Researcher: What surface of the target does this nanobody cover?

Modeller: It covers a patch of strands and loops on a PH domain-containing protein from Pseudomonadota, where aromatic side chains lie beside positively charged ones. All structures and binding outcomes here are computational predictions, not measurements, and only experiments could confirm them.

Researcher: The target sequence is: MEKPLIVTLEAAFAGFTFLPWFAWASNSLNPKLILHADHVEYRVLRTRTRPYGEIARVDYRKAPGTENVVLEFHGAKTTFIANTGLVRRAREAITLLHQQGCPLSERAQALLLPSGP

The starting nanobody is: DVQLVESGGGLVQPGGSLRLSCAASGRTSGIHAMGWFRQAPGKEREFIGAISLNIGNTYYALSEKGRFTISRDNSKNTLYLQMNSLRPEDTAVYYCAAFELLEDGDDVIFYWGQGTLVTVSS

Predicted complex (target, then binder):
């Protein structure tokens, strides 16, 4: 991919792997998720970058009014949670993360399955 | 480097109320969330709820919704658990927890208090 994918977010959150329903930080003013050629760039409190190989798992979580892409990282107990607000945005991001070799959860993989012929 | 001391436990009748306190001291600058857990005899430690120190929002386990309230006094580094409509099954040792983020934000150190016993006697 020559051009980064800037994923439109409604908000971003920081969570914990051991409390997946809890967020200890949020950003609805200037959240960030940008998928570059060889790394991900994201922000809740400060801008972070990581090679795709550091992503241990990509998950998808839906709740009323939210469409969340979740990134878990090798050796980290903190998580990044991106509310895209629209399922098509979440699918686009997860598709690209999958193409970069990131492991997908069952929920994330199900989101990418074809709906029919 | 963080010390947590719970207090306020004791014997209370069913239907009663009790307020637990957790005083945090030491190096608290890296603490981003605090919470309450409990452990009844013969059972695993159970999450009750947590508060984000950055956002100020609270989150509760579904089973505790409506009876327990977590609050914080920012000026005193003190976390509270208000428990109302207590039942014998609430009998447990109640633990305060704090979650410190390491410098890079990737890992978390857990700090636990020694616990305070709440007994709800019929």
């Amino acid at each position: 991919m020559e051009k980064p994918l800037i994923v439109t977010l409604e908000a971003a959150f920081a969570g914990f792997t051991f409390l997946p329903w809890f967020a200890w930080a949020s950003n609805s003013l200037n959240p960030k998720l940008i998928l570059h050629a060889d790394h991900v760039e994201y922000r809740v409190l400060r801008t972070r970058t990581r090679p795709y190989g550091e992503i241990a798992r990509v998950d998808y979580r839906k709740a009323p009014g939210t469409e969340n892409v979740v990134l878990e990282f090798h050796g980290a107990k903190t998580t990044f949670i991106a509310n895209t607000g629209l399922v098509r945005r979440a699918r686009e991001a997860i598709t690209l993360l999958h193409q970069q070799g990131c492991p997908l959860s069952e929920r994330a993989q199900a989101l990418l399955l074809p709906s029919g012929p | 480097d963080v010390q947590l001391v719970e207090s306020g436990g004791g014997l209370v009748q069913p239907g009663g109320s009790l307020r637990l306190s957790c005083a945090a001291s030491g190096r608290t600058s890296g603490i981003h969330a605090m919470g309450w857990f409990r452990q009844a005899p013969g059972k695993e430690r159970e999450f009750i709820g947590a508060i984000s120190l950055n956002i100020g929002n609270t989150y509760y386990a579904l089973s505790e919704k409506g009876r327990f309230t977590i609050s914080r006094d920012n000026s005193k580094n003190t976390l509270y658990l208000q428990m109302n409509s207590l039942r014998p099954e609430d009998t447990a040792v109640y633990y305060c927890a704090a979650f410190e983020l390491l410098e890079d934000g990737d890992d978390v150190i857990f700090y636990w208090g020694q616990g305070t016993l709440v007994t709800v006697s019929s």

Numbering is sequential along each chain, with no antibody scheme. The first step is I55->F in the binder's CDR2, where isoleucine rests against target W24, A25 and S26. What happens?

Modeller: It is expected to be a weaker binder, so the starting design remains our reference, the best so far. No reliable binding arrangement emerges; the ring may be too bulky.

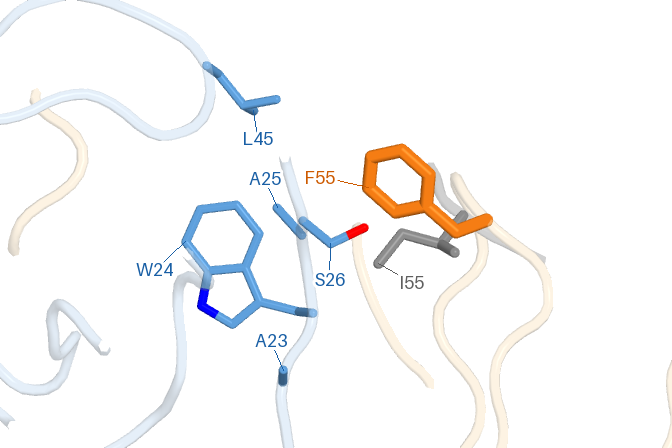
I55->F near target W24, A25 and S26, with the old side chain gray, the new one orange and target residues blue. Only one of the repeated predictions is pictured each time, with dashes for its possible hydrogen bonds; the description keeps to bonds found in a majority of the models.

Researcher: What about A50->Y + G105->S? A50 in CDR2 touches target F22, and the backbone of G105 in CDR3 hydrogen-bonds to target T78.

Modeller: That gives a predicted loss. The complex is too uncertain for reading contacts. Tyrosine might crowd the interface, but this step cannot separate the swaps.

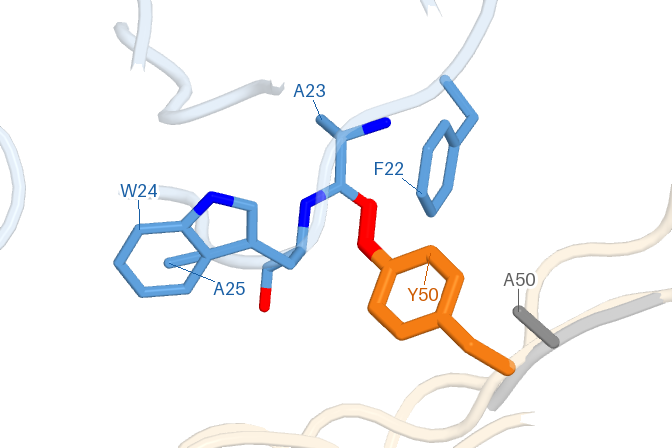
A50->Y beside target F22, A23 and W24.

Researcher: And S52->M + L101->M? Both original residues, in CDR2 and CDR3 respectively, lean on target W24, and serine also hydrogen-bonds to its backbone.

Modeller: A weaker binder is expected, with no dependable placement. Methionine lacks serine's hydroxyl, which could matter, though either swap may be responsible.

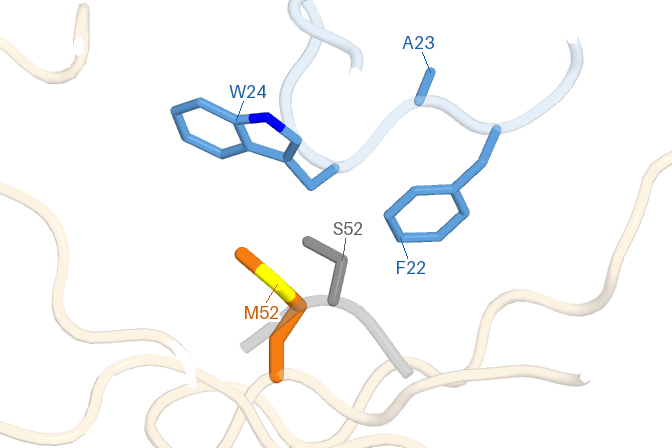
S52->M beside target F22, A23 and W24.

Researcher: In I51->M + D106->S, the CDR2 isoleucine only grazes target F22. The CDR3 aspartate forms salt bridges with target R48 and R50, touches A76 and shares a backbone hydrogen bond with K77. How does the pair fare?

Modeller: It is a predicted loss, and its geometry is unresolved. Removing the charge facing two arginines is a plausible cause, though it is not isolated.

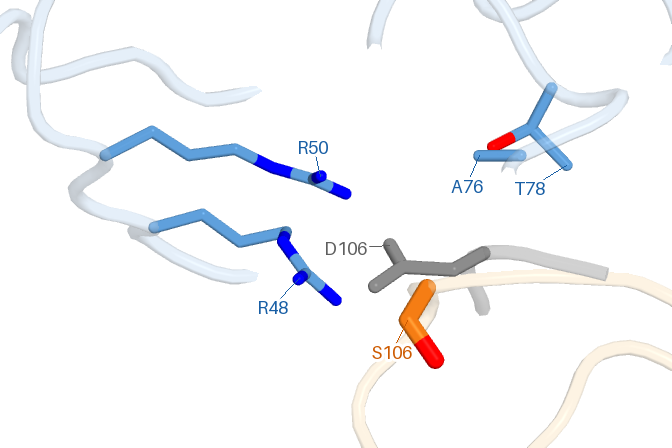
D106->S near target R48, R50 and A76.

Researcher: N54->L changes a CDR2 asparagine that just brushes target W24. What follows?

Modeller: A large predicted gain, making this the reference. Leucine settles against target A25 and L45, probably because a nonpolar side chain suits them better than an amide. Elsewhere, binder N57 gains a hydrogen bond to the backbone of target A23, while binder L101 and F110 reach target T78 and K77, respectively.

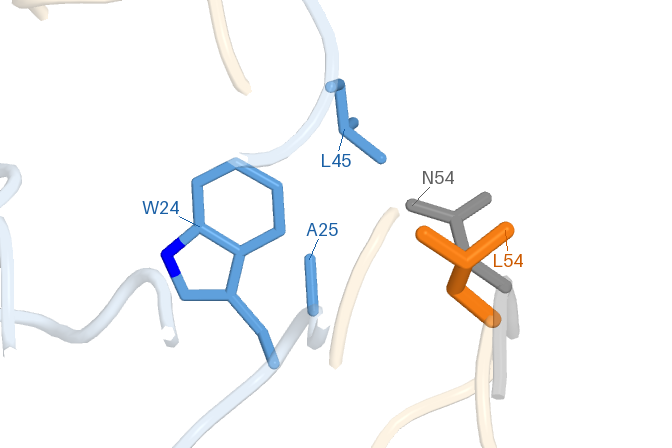
N54->L with target W24, A25 and L45.

Researcher: What of G105->E, at the glycine whose backbone bonds to target T78?

Modeller: Predicted binding is essentially unchanged, so the reference stays. Glutamate keeps that backbone bond, suggesting the position has room for a side chain.

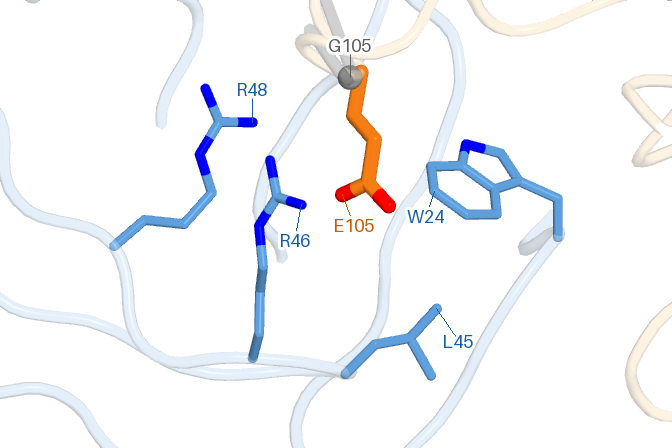
G105->E near target W24, R46 and R48.

Researcher: Take L101->F + G105->M. Leucine now touches target F16, W24 and T78, and glycine has its bond to T78.

Modeller: This is expected to be a much weaker binder. Phenylalanine keeps target W24 and T78 but loses F16, and methionine makes no lasting contact. Binder D106 gains packing against target R50, but binder D104 loses its bond to target R48, and binder V108 leaves target F18. The added bulk may displace CDR3.

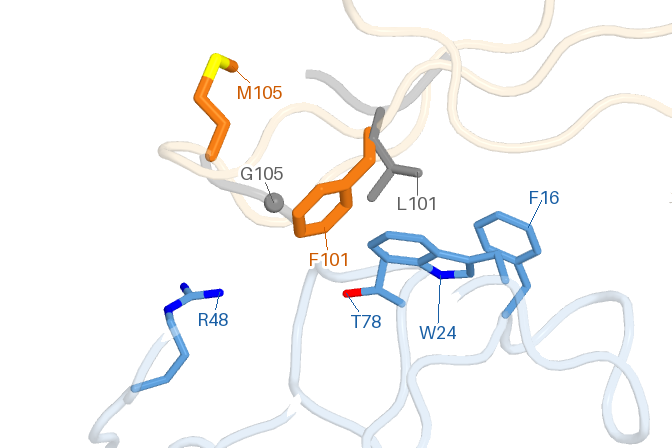
L101->F + G105->M among target F16, W24, R48 and T78.

Researcher: How about L54->R + N57->I in CDR2? Leucine lies against target A25 and L45, and asparagine bonds to the backbone of target A23.

Modeller: The predicted loss is large, with no trustworthy arrangement to inspect. Arginine brings charge to a nonpolar spot, and isoleucine's side chain cannot hydrogen-bond; either could hurt.

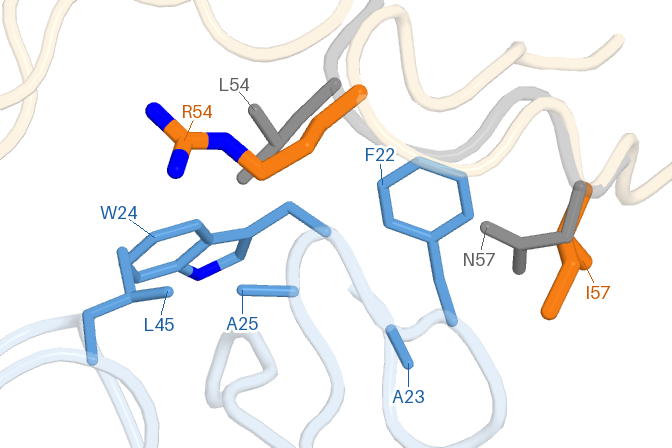
L54->R + N57->I near target A23, A25 and L45.

Researcher: D107->S + F110->E alters CDR3. In the reference, aspartate only skims target G75, while phenylalanine contacts target F18 and K77. What is the result?

Modeller: It is expected to be a stronger binder and becomes the reference, carrying L54 along. Neither new residue holds a steady target contact, and binder L101 loses target T78, so the contacts do not explain the improvement. Neither swap can be credited alone.

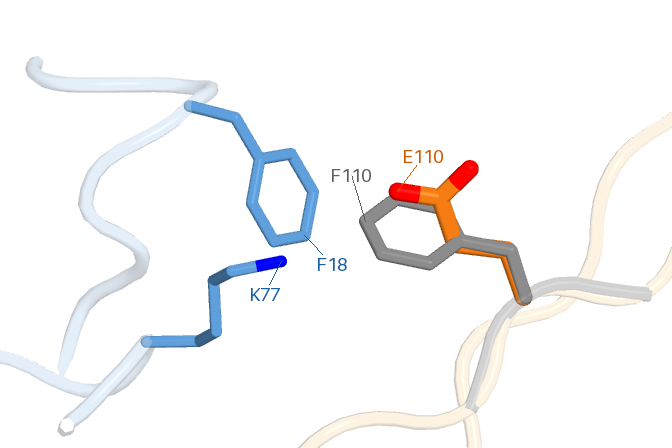
F110->E with target F18 and K77.

Researcher: And I51->F, where isoleucine has only a glancing contact with target F22?

Modeller: Expected binding stays about level, and the swap is not kept. Phenylalanine also hardly reaches F22, although binder I55 picks up target A23. Position 51 seems peripheral to the interface.

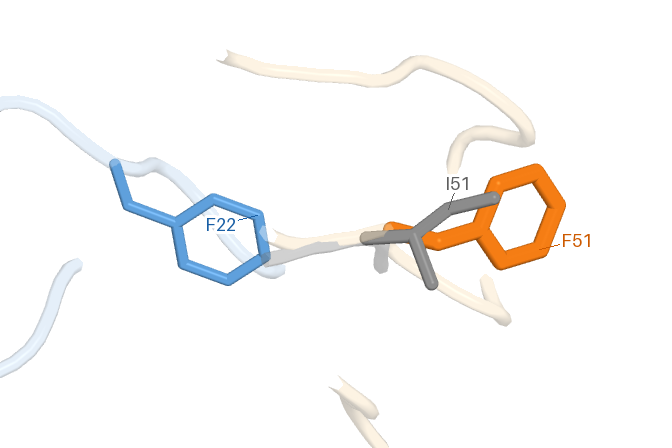
I51->F beside target F22.

Researcher: Consider A50->Y + I55->V. Alanine meets target F22, and isoleucine now covers target W24 and A25.

Modeller: Together they bring a large predicted loss. Tyrosine touches target L19 as well as F22, while valine retains only A25. Crowding at position 50 or reduced cover of target W24 could contribute.

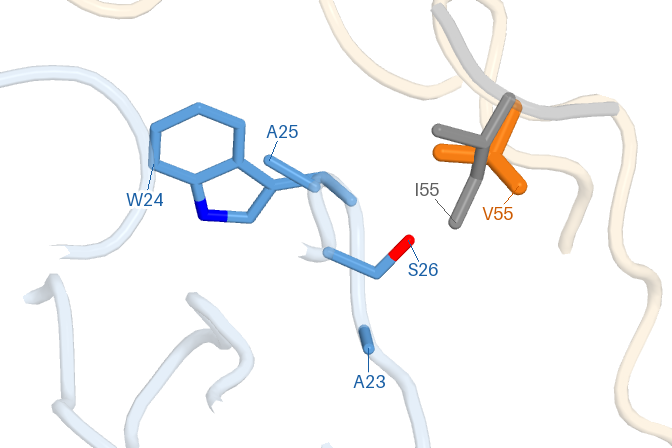
I55->V near target W24 and A25.

Researcher: What does A33->I + D106->W do? A33 in CDR1 sits against target F16 and F22. D106 still pairs with target R48 and R50 and contacts A76 and K77.

Modeller: A much weaker binder is expected, and its position on the target is uncertain. Both swaps add bulk and tryptophan removes the charge, so poor fit and lost salt bridges are both possible causes.

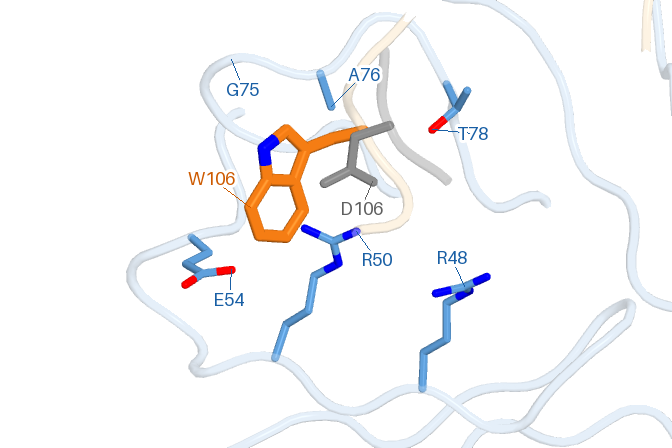
D106->W near target R48, R50 and A76.

Researcher: V108->P replaces a CDR3 valine nestled against target F16, F18 and K77. How does that turn out?

Modeller: As a large predicted loss. Proline keeps F16 and K77 but loses F18. Binder D106 and S107 gain hydrogen bonds to target T78 and K77, respectively, yet binder A33 loses target F16, and binder L54 loses target A25 and L45. Proline's constrained backbone may reshape the loop and shift the nanobody off its nonpolar contacts.

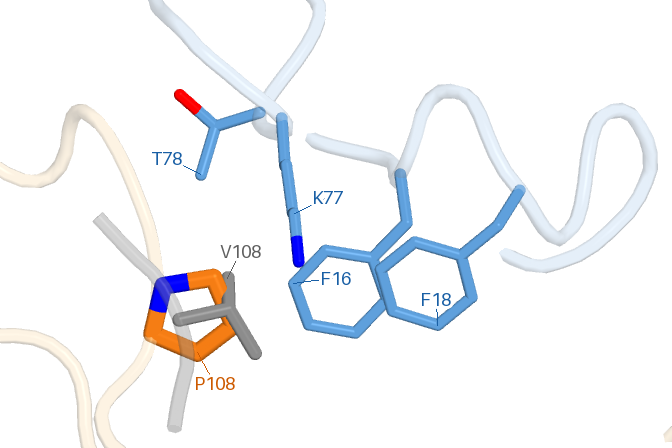
V108->P with target F16, F18, K77 and T78.

Researcher: What about S52->N + G105->D? Serine touches target W24 and bonds to its backbone; glycine's backbone now bonds to target R48 and T78.

Modeller: The design is expected to be a far weaker binder. Asparagine instead touches target F22 and bonds to the backbone of A23. Aspartate keeps the T78 bond, touches target W24 and forms a salt bridge with R46, while binder E110 pairs with target K77. However, binder H32, A33 and L54 lose target W24, F16 and A25, respectively. The new charge pairs apparently cannot offset the disturbed packing.

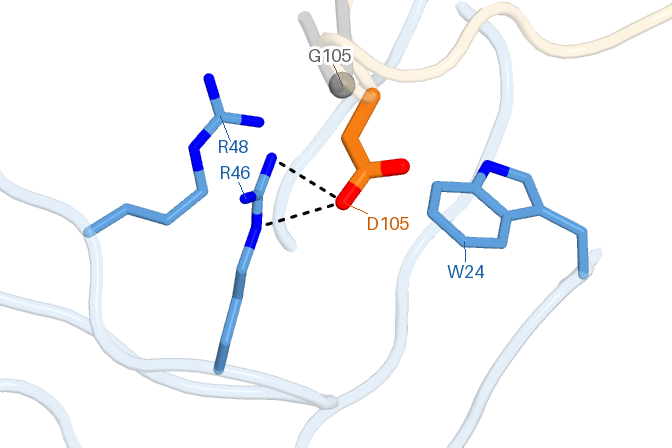
G105->D near target W24, R46 and R48.

Researcher: S52->I + Y59->I changes that same serine at target W24, plus a CDR2 tyrosine lying against target W21 and F22. What is predicted?

Modeller: A large predicted loss, without a credible model of the complex. Losing serine's hydrogen bond or tyrosine's broad aromatic face might explain it.

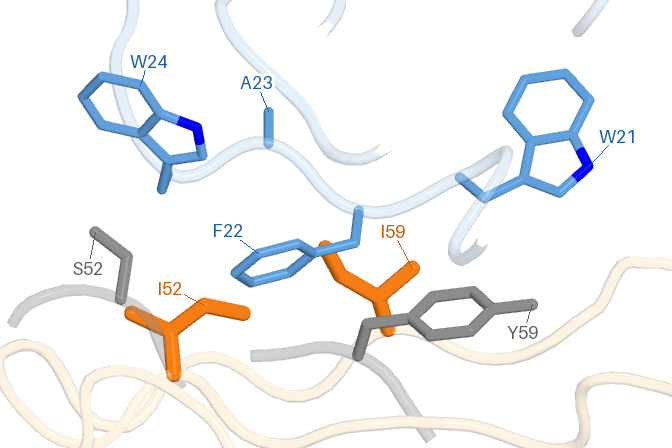
S52->I + Y59->I beside target W21, F22 and W24.

Researcher: And A50->Y alone, at the alanine touching target F22?

Modeller: It is expected to be a much weaker binder. Tyrosine reaches both target L19 and F22, so the contacts alone do not explain this. Every design containing it fares worse, which suggests this spot needs a small residue. It also means I55->V need not have caused the earlier loss.

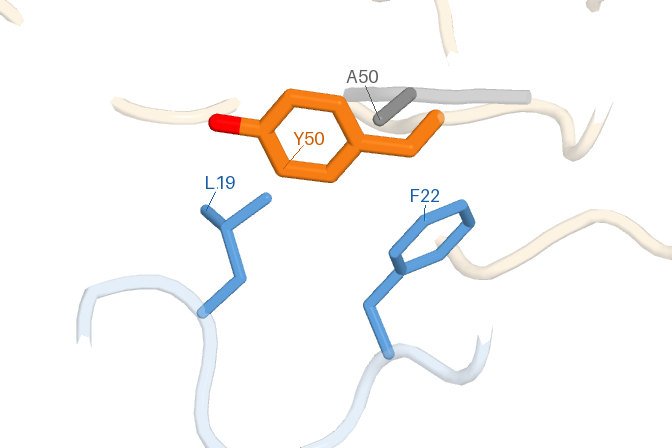
A50->Y with target L19 and F22.

Researcher: Which design is best overall?

Modeller: The one carrying N54->L + D107->S + F110->E, a large predicted gain over the start, with a confidently modelled interface. Its sequence is: DVQLVESGGGLVQPGGSLRLSCAASGRTSGIHAMGWFRQAPGKEREFIGAISLLIGNTYYALSEKGRFTISRDNSKNTLYLQMNSLRPEDTAVYYCAAFELLEDGDSVIEYWGQGTLVTVSS

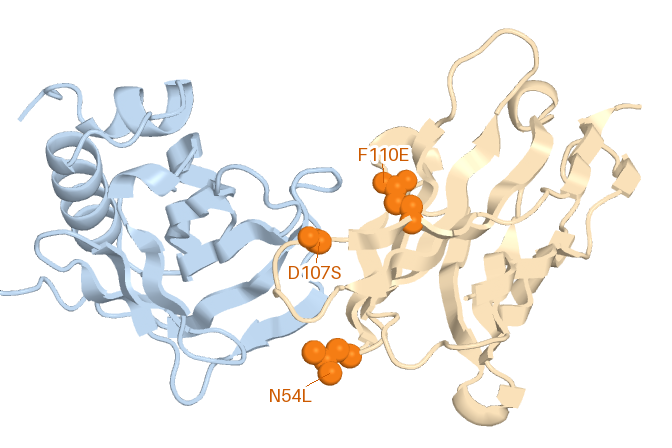
The whole final complex, with the target pale blue, the binder pale orange and side chains differing from the start as orange spheres.

Researcher: So what does this target want from a binder?

Modeller: The predictions favor close packing over its aromatic patch. Binder F99 and V108 cover target F16 and F18, binder F47 meets target L19, and binder Y59 lies on target W21 and F22. Binder H32, I55 and L101 surround target W24. The clearest single lesson is a nonpolar leucine at binder position 54, facing target A25 and L45.

They also favor small alanines at binder positions 33 and 50, serine at 52 for the backbone of target W24, and aspartate at 106 for target R48 and R50, though the evidence for 33, 52 and 106 comes from paired swaps. The backbone of binder D104 and G105 adds hydrogen bonds, and S107 with E110 is favored for unclear reasons.

In the binder, they argue against tyrosine at 50, phenylalanine at 55 and proline at 108, and against adding polar contacts at the expense of nonpolar packing.